# An antibody against a Fis-like protein

Our target is a putative Fis-like DNA-binding protein from Piscirickettsia, possibly just one domain of it. The site is mostly helical, mixing hydrophobic and charged side chains, with some loop residues alongside.

Here is the target: MSDETEKTLRHHVEDAVAKFLADSEGCHLTNLYEVILKEVEIPLIETALAFTAGNQSETARMLGINRGTLRKKIRQYSIE

And here is our starting antibody Fv: VH: QVQLQQPGAELVKPGASVKLSCKASGYDFTILYIHWVKQRPGHGLEWIGEILPSLGFTNYNEKIQKKATLTADKSSSTAFMQLSSLTSEDSAVYYCARGGSHGKMDVWGAGTTVTVSS VL: DILLTQSPAILSVSPGERVSFSCRASQSISNFLHWYQQRTNGSPRLLIKYAKQLASGIPSRFSGSGSGTDFTLSINSVESEDIANYYCQQGYSFPVTFGSGTKLEIK

In silico complex, binder last:
Amino acid sequence: MSDETEKTLRHHVEDAVAKFLADSEGCHLTNLYEVILKEVEIPLIETALAFTAGNQSETARMLGINRGTLRKKIRQYSIE
Amino acid sequence: QVQLQQPGAELVKPGASVKLSCKASGYDFTILYIHWVKQRPGHGLEWIGEILPSLGFTNYNEKIQKKATLTADKSSSTAFMQLSSLTSEDSAVYYCARGGSHGKMDVWGAGTTVTVSS
Amino acid sequence: DILLTQSPAILSVSPGERVSFSCRASQSISNFLHWYQQRTNGSPRLLIKYAKQLASGIPSRFSGSGSGTDFTLSINSVESEDIANYYCQQGYSFPVTFGSGTKLEIK
């Protein structure tokens, strides 16, 4: 395992999934894709919103998604 | 309406353990962190740690990690904090709070007052 | 650990006055600074997120400013319901830390 200065997003995801599978005794195996995708999407959207000072139009352009799609995800994820 | 429900008080003896609960409602419990925060009279707010219920991942304040264990039960939408080997220094109000990223805590429980007394 | 220093410990003002709360971080925390209000016998309530953004349901008389190490919470016309303790909190790095708080009193 490389040190933290060389860790990529891919390595962070690998480590998180490996840890989850090792710690899990089958509790989440039926929905792993959705669980991991949400865990990545929430910080992505929140960090982008923090950068744009909460401007949803600017955030949507930055993320490359429609503003309607962004608004739906914000609601779905209970993002303030 | 988003709510975090906590019992109001726990009276425990020194050396014992206590398991505090935080029952969430009004949102998808699994996708946001539950934070635990300690408040002693005259000492302000101290972050204990957080748990992400979907993955069961935890982060602790290292000064108090050996006191607290965080768990979550997704089926009951309830987070738990177990405090062990209690002393008078553990007498405090313990809050649970939900949040997404960057430590932002947007909804708080009413807190549980733990009193450690012989 | 990132130390957040709040000053002063107590602010005493008259109704209708403008008041400002100071929070200084021991290192740069970008804009990952949040402000909370805690009334007597109450739990904390998020007021300002990310240094400057008003949280949902918070009156517009509250505002936040700053970035990096120096942050300010302001109430442009204090009301009696604003009597509370005010805490800053950083979410830049673990462990999450809070300032020691500033108590607002009405003369």

H: and L: mark the antibody's heavy and light chains, each numbered sequentially, and target residues have no prefix. All structures and binding outcomes here are computational estimates, and none has been measured.

## Around F20 and the central helix

We begin with H:L55E and H:R98S, a pair predicted to be very harmful. H:L55, in CDR-H2, rests against F20, V35 and E39, while H:R98 only grazes S78. The variant has no reliable pose. Glutamate plausibly suits neither the greasy patch nor its acidic neighbor.

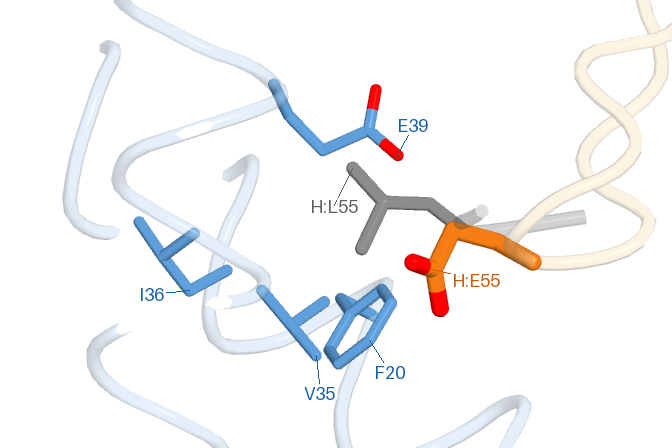
H:L55E near F20, V35 and E39, with the old side chain gray, the new one orange and target residues blue. Here and below, any dashes link polar atoms that lie close in one sampled model; a bond that most other predictions lack is treated as absent in the text.

Round two tries H:L55R with H:S101T, and the prediction is again very harmful. H:S101, in CDR-H3, hydrogen-bonds to E46 through both backbone and side chain. With no convincing pose afterward, we can only infer that charge beside F20, or an extra methyl beside E46, fits badly.

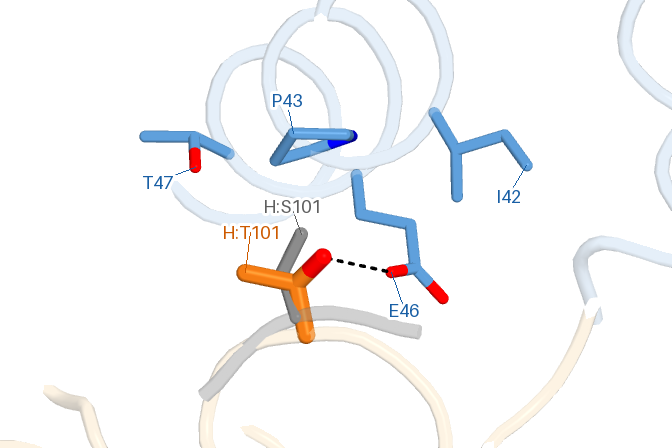
H:S101T near I42, P43, E46 and T47.

Next come H:L55F and L:N31R, predicted to be harmless. Phenylalanine keeps leucine's contacts and adds I36. The arginine, in CDR-L1, keeps the bond to A50's backbone and leans on A50 and F51. L:Q53 gains a backbone bond to L49, but H:F57 leaves A16. A larger hydrophobe seems tolerated at H:55, though we keep the starting design.

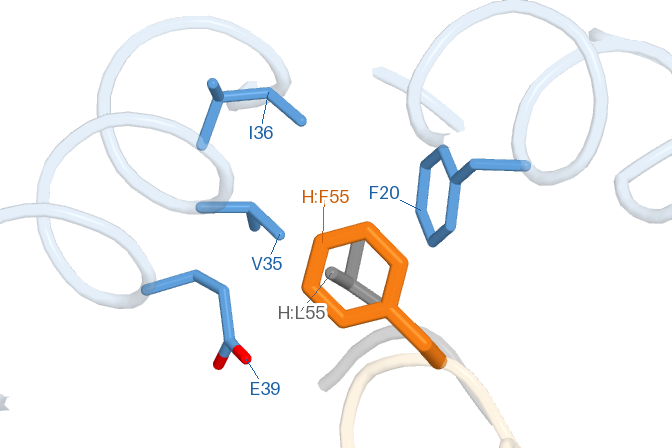
H:L55F among F20, V35, I36 and E39.

Round four's H:P53A and L:F32Y are predicted to be severely harmful, with no dependable pose. The proline makes no lasting target contact and the phenylalanine merely brushes A50, so contacts don't explain this. Perhaps the proline holds CDR-H2 in shape.

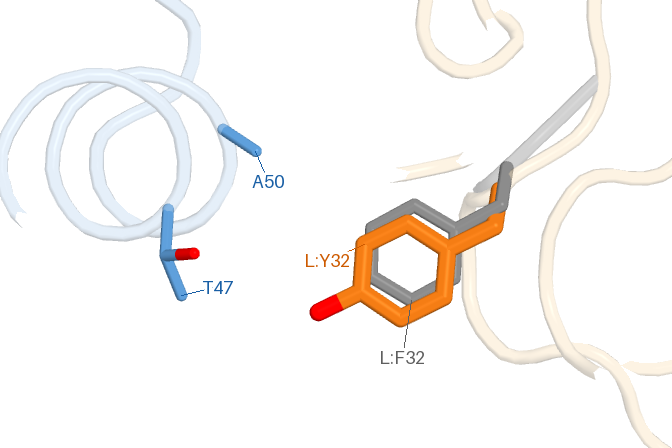
L:F32Y near T47 and A50.

## K38, E39 and the target's tail

In round five, H:I31N with H:L52D is predicted to be helpful. Isoleucine, in CDR-H1, lay against I42 and Y77. Asparagine keeps both and hydrogen-bonds to K38 and Q76's backbone, while H:T30 also bonds to K38. The aspartate replaces packing on E39 with an awkward like charge, and H:L55 loses V35. The new hydrogen bonds probably outweigh those costs, and this becomes the running best.

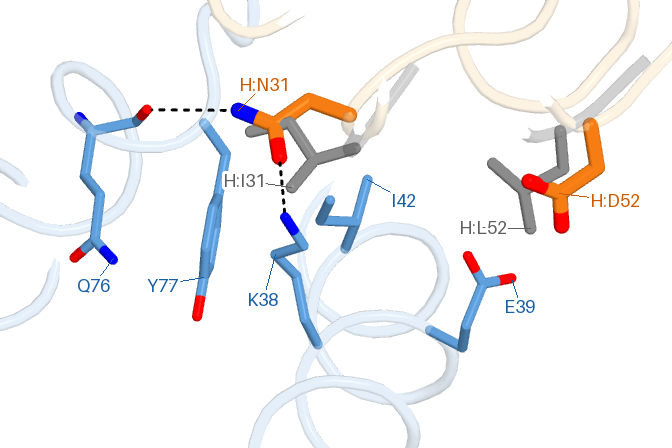
H:I31N and H:L52D with K38, E39, I42, Q76 and Y77.

Then H:N31I and H:G100N together are predicted to be very harmful. No clear pose emerges. Isoleucine cannot make asparagine's side-chain bonds, and the CDR-H3 glycine, which only skims E46, may sit where there is little room.

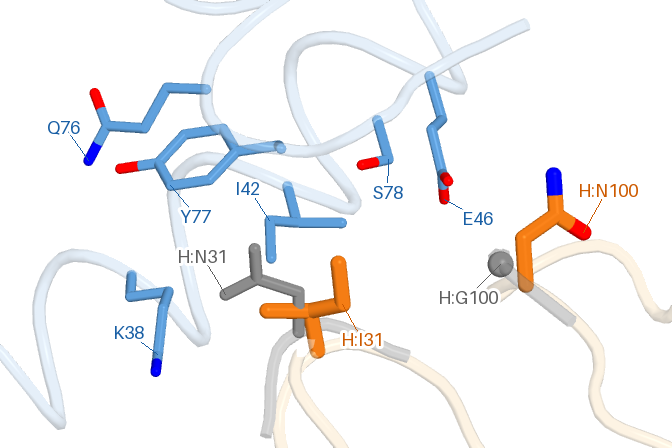
H:N31I and H:G100N near K38, I42, E46 and Y77.

Round seven brings H:F57Y and H:R98Q, predicted to be strongly harmful. H:F57, in CDR-H2, covers A16, K19 and F20. Tyrosine bonds to A16's backbone and keeps K19, but lets go of F20. Glutamine loses arginine's faint touch on S78, and H:K104 loses its salt bridge to E46. A new hydrogen bond apparently cannot repay these losses.

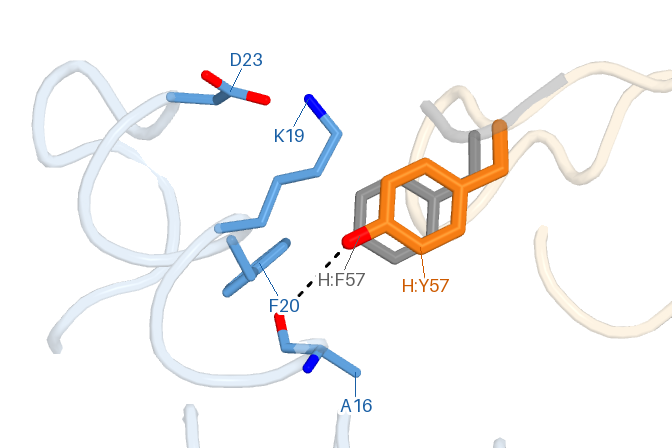
H:F57Y beside A16, K19, F20 and D23.

For round eight's H:L32F and H:G100A, the prediction is helpful. Leucine, in CDR-H1, hardly reached Y77 and S78, whereas phenylalanine settles against S78. Alanine, like glycine, just skims E46. H:N31 gives up Y77 and H:K104 its salt bridge to E46, yet the ring's better reach may compensate. Both mutations join the running best.

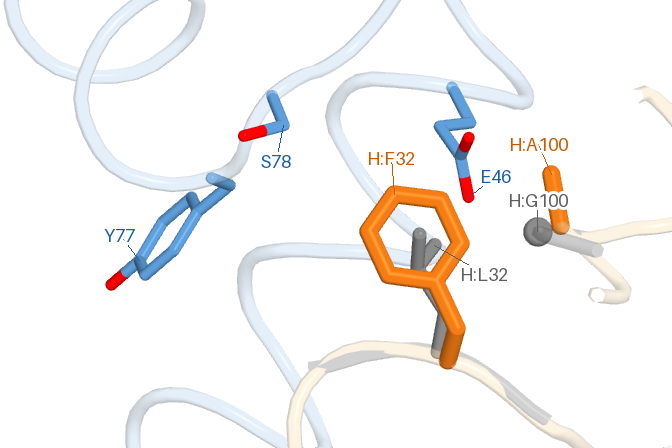
H:L32F and H:G100A near E46, Y77 and S78.

Round nine combines H:F32L, H:D52L and H:A100R, and is predicted to be very harmful. The ring on S78 and the charge beside E39 are removed, and no trustworthy pose remains. Both leucines were present in the starting complex, so I suspect the bulky arginine, despite the opposite charge of nearby E46.

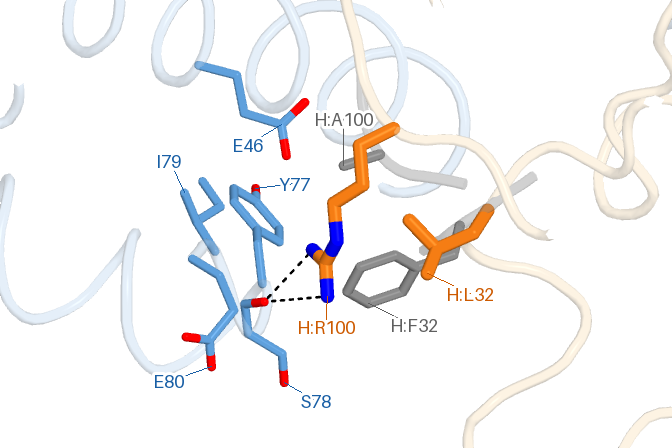
H:A100R and H:F32L near E46, Y77, S78 and E80.

In round ten, H:D52K with H:F57Y is predicted to be harmful. Lysine turns the repulsion with E39 into a salt bridge, but tyrosine, while touching A16 and K19, again abandons F20. That recurring loss makes tyrosine the likelier cause.

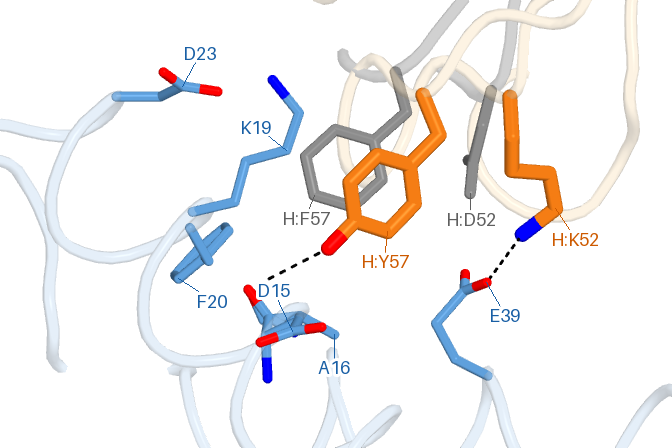
H:F57Y and H:D52K with A16, K19, F20 and E39.

## Across the heavy and light loops

Round eleven, H:F32L with H:L55I and H:H102F, is predicted to be severely harmful. Leucine retreats to grazing Y77 and S78, while isoleucine keeps F20 and E39. In CDR-H3, phenylalanine touches T47 but cannot make histidine's hydrogen bond. H:S101 loses its backbone bond to E46, and H:D28 its salt bridge to K38. H:N31 trades I42 for Q76 and Y77, and H:A100 closes on E46, apparently too little to replace the lost polar anchors.

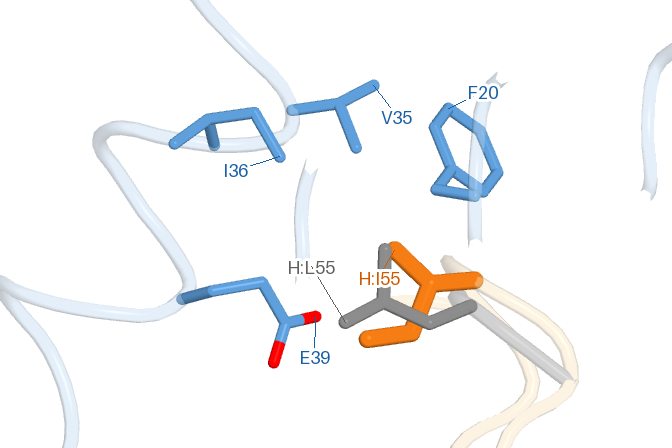
H:L55I near F20, V35, I36 and E39.

Next we have H:N31Q, H:D52L and L:Y50A, also predicted to be very harmful. The model cannot place this variant reliably. Glutamine may be too long for asparagine's place between K38 and I42, and alanine removes the CDR-L2 ring that lies on A50. We cannot separate these from the change beside E39.

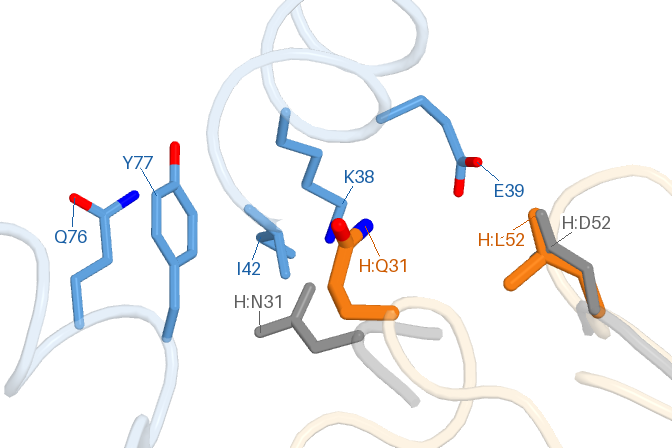
H:N31Q and H:D52L, overlaid on the earlier design's pose, near K38, E39 and I42.

Round thirteen makes H:D52L, L:Y92V and L:S93K, predicted to be helpful. Leucine replaces the like charge with packing on E39. H:T30 gains a backbone bond to K38, as H:D28 loses its salt bridge there. Neither CDR-L3 position holds the target before or after, so relief of repulsion is the simplest inference, though indirect effects remain possible. All three enter the running best.

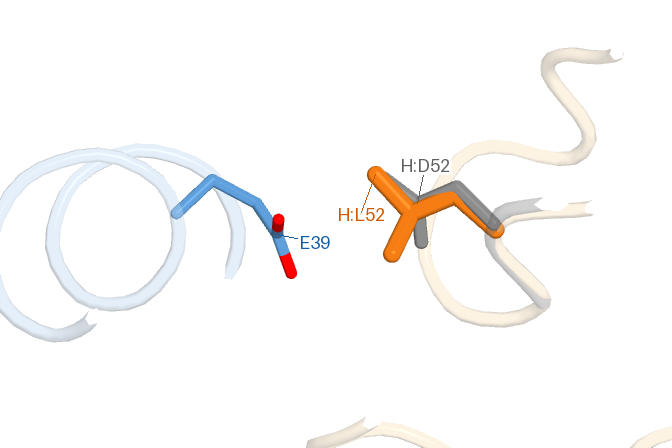
H:D52L beside E39.

## The CDR-H1 and CDR-H2 face

In round fourteen, H:T30D and H:L55V are predicted to be strongly harmful, leaving no credible pose. Threonine held K38 through backbone and side chain, and leucine lay on F20 and E39. Aspartate could pair with lysine but may have the wrong geometry, and valine may fall short of F20.

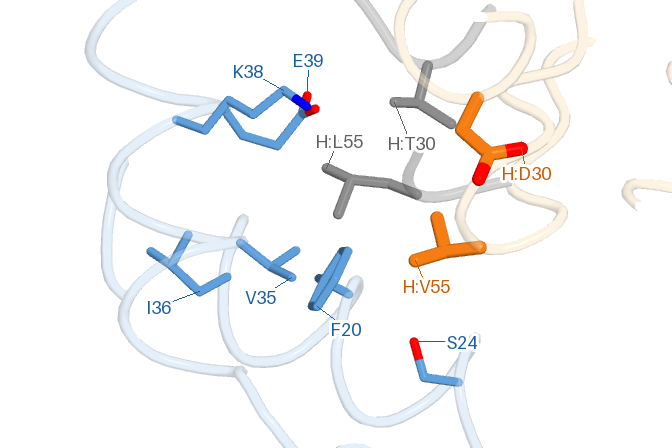
H:L55V and H:T30D near F20, V35, K38 and E39.

With H:F32T and H:S54D, round fifteen is predicted to be harmful. Threonine loses S78, although H:N31 gains a bond to Y77's backbone. In CDR-H2, serine's hydrogen bond to E39 gives way to an aspartate that pairs with K38 but presses against E39. Repulsion and lost packing probably outweigh the salt bridge.

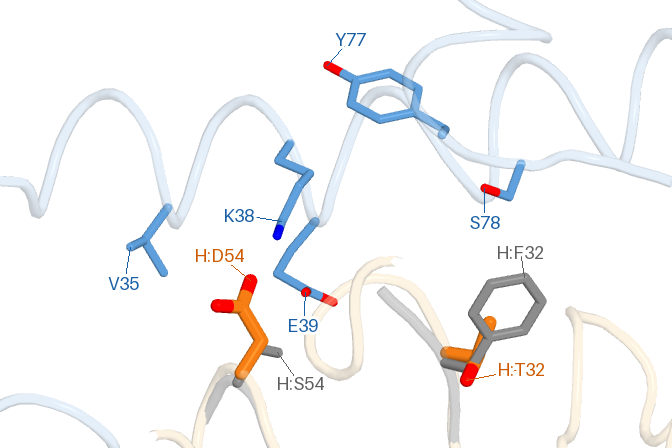
H:S54D and H:F32T with K38, E39, Y77 and S78.

Round sixteen's H:S54N and L:F32L are predicted to be harmless. Asparagine keeps the bond to E39, nestles against it and bonds to V35's backbone, while H:T30 loses its backbone bond to K38. Leucine grazes A50 as phenylalanine did. It looks like an even trade, and the running best stays.

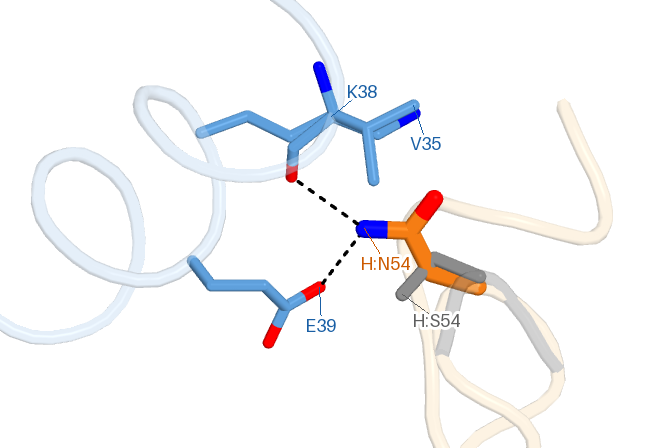
H:S54N near V35, K38 and E39.

Now H:F32A with H:S54G, where the prediction is very harmful. Alanine cannot reach S78, and glycine drops the E39 bond, only brushing F20 and V35. H:L52 loses E39 too, and H:T30 its backbone bond to K38, although H:D28 regains its salt bridge. Trimming both side chains seems to loosen the whole face.

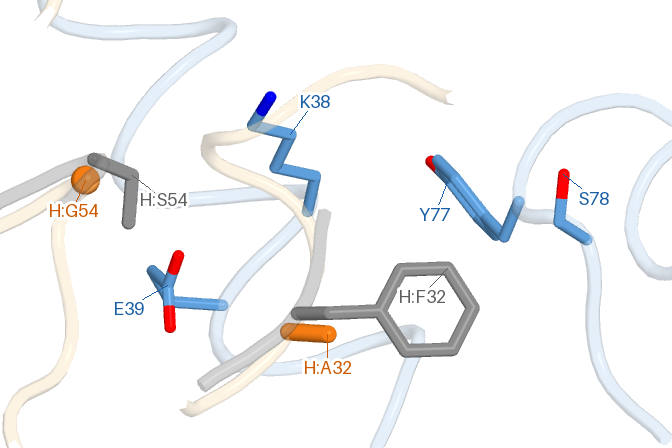
H:S54G and H:F32A near K38, E39, Y77 and S78.

Round eighteen pairs H:F32P with H:F57Y and is predicted to be severely harmful, with no reliable pose. Proline removes the ring on S78 and may distort CDR-H1, while tyrosine may again forfeit F20.

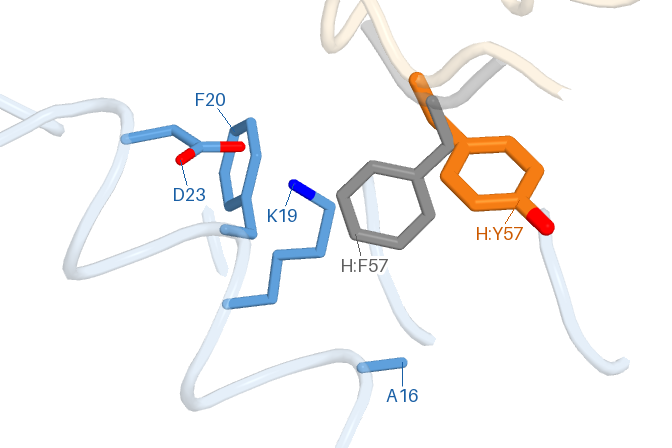
H:F57Y, overlaid on the earlier design's pose, near A16, K19, F20 and D23.

## What the target wants

The overall best comes from round thirteen and carries H:I31N, H:L32F, H:G100A, L:Y92V and L:S93K. Its modelled interface is confident, and it is predicted to bind far better than the start.

Here is its sequence: VH: QVQLQQPGAELVKPGASVKLSCKASGYDFTNFYIHWVKQRPGHGLEWIGEILPSLGFTNYNEKIQKKATLTADKSSSTAFMQLSSLTSEDSAVYYCARGASHGKMDVWGAGTTVTVSS VL: DILLTQSPAILSVSPGERVSFSCRASQSISNFLHWYQQRTNGSPRLLIKYAKQLASGIPSRFSGSGSGTDFTLSINSVESEDIANYYCQQGVKFPVTFGSGTKLEIK

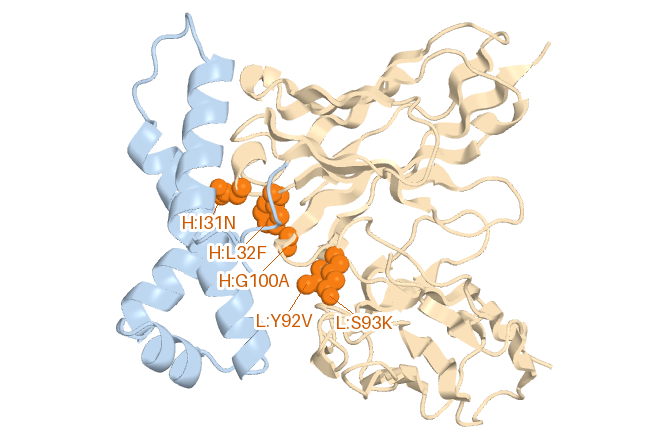
The final complex, with the target pale blue, the binder pale orange and side chains that differ from the start as orange spheres.

Mutations always came in groups, so preferences at single positions are inferences. Around F20, the predictions favor hydrophobes: leucine or phenylalanine at H:55 and phenylalanine at H:57. Around K38 and E39, they favor neutral hydrogen bonders, namely H:T30, H:N31 and serine or asparagine at H:54, with leucine at H:52. Beside S78, they favor an aromatic at H:32.

At E46 and T47, the favored design keeps a small residue at H:100 and the hydrogen bonds of H:S101 and H:H102. At the edge, H:K104 and L:K49 bond to E80's backbone, L:N31 bonds to A50's, and L:Y50 and L:Q53 rest on A50 and A53.

The predictions argue against charge or beta-branching at H:55, tyrosine at H:57, bulk at H:100, shrinking H:32 and adding acids beside E39. They also counsel caution with H:P53 and H:R98, which hardly meet the target yet were replaced only in designs that fared much worse.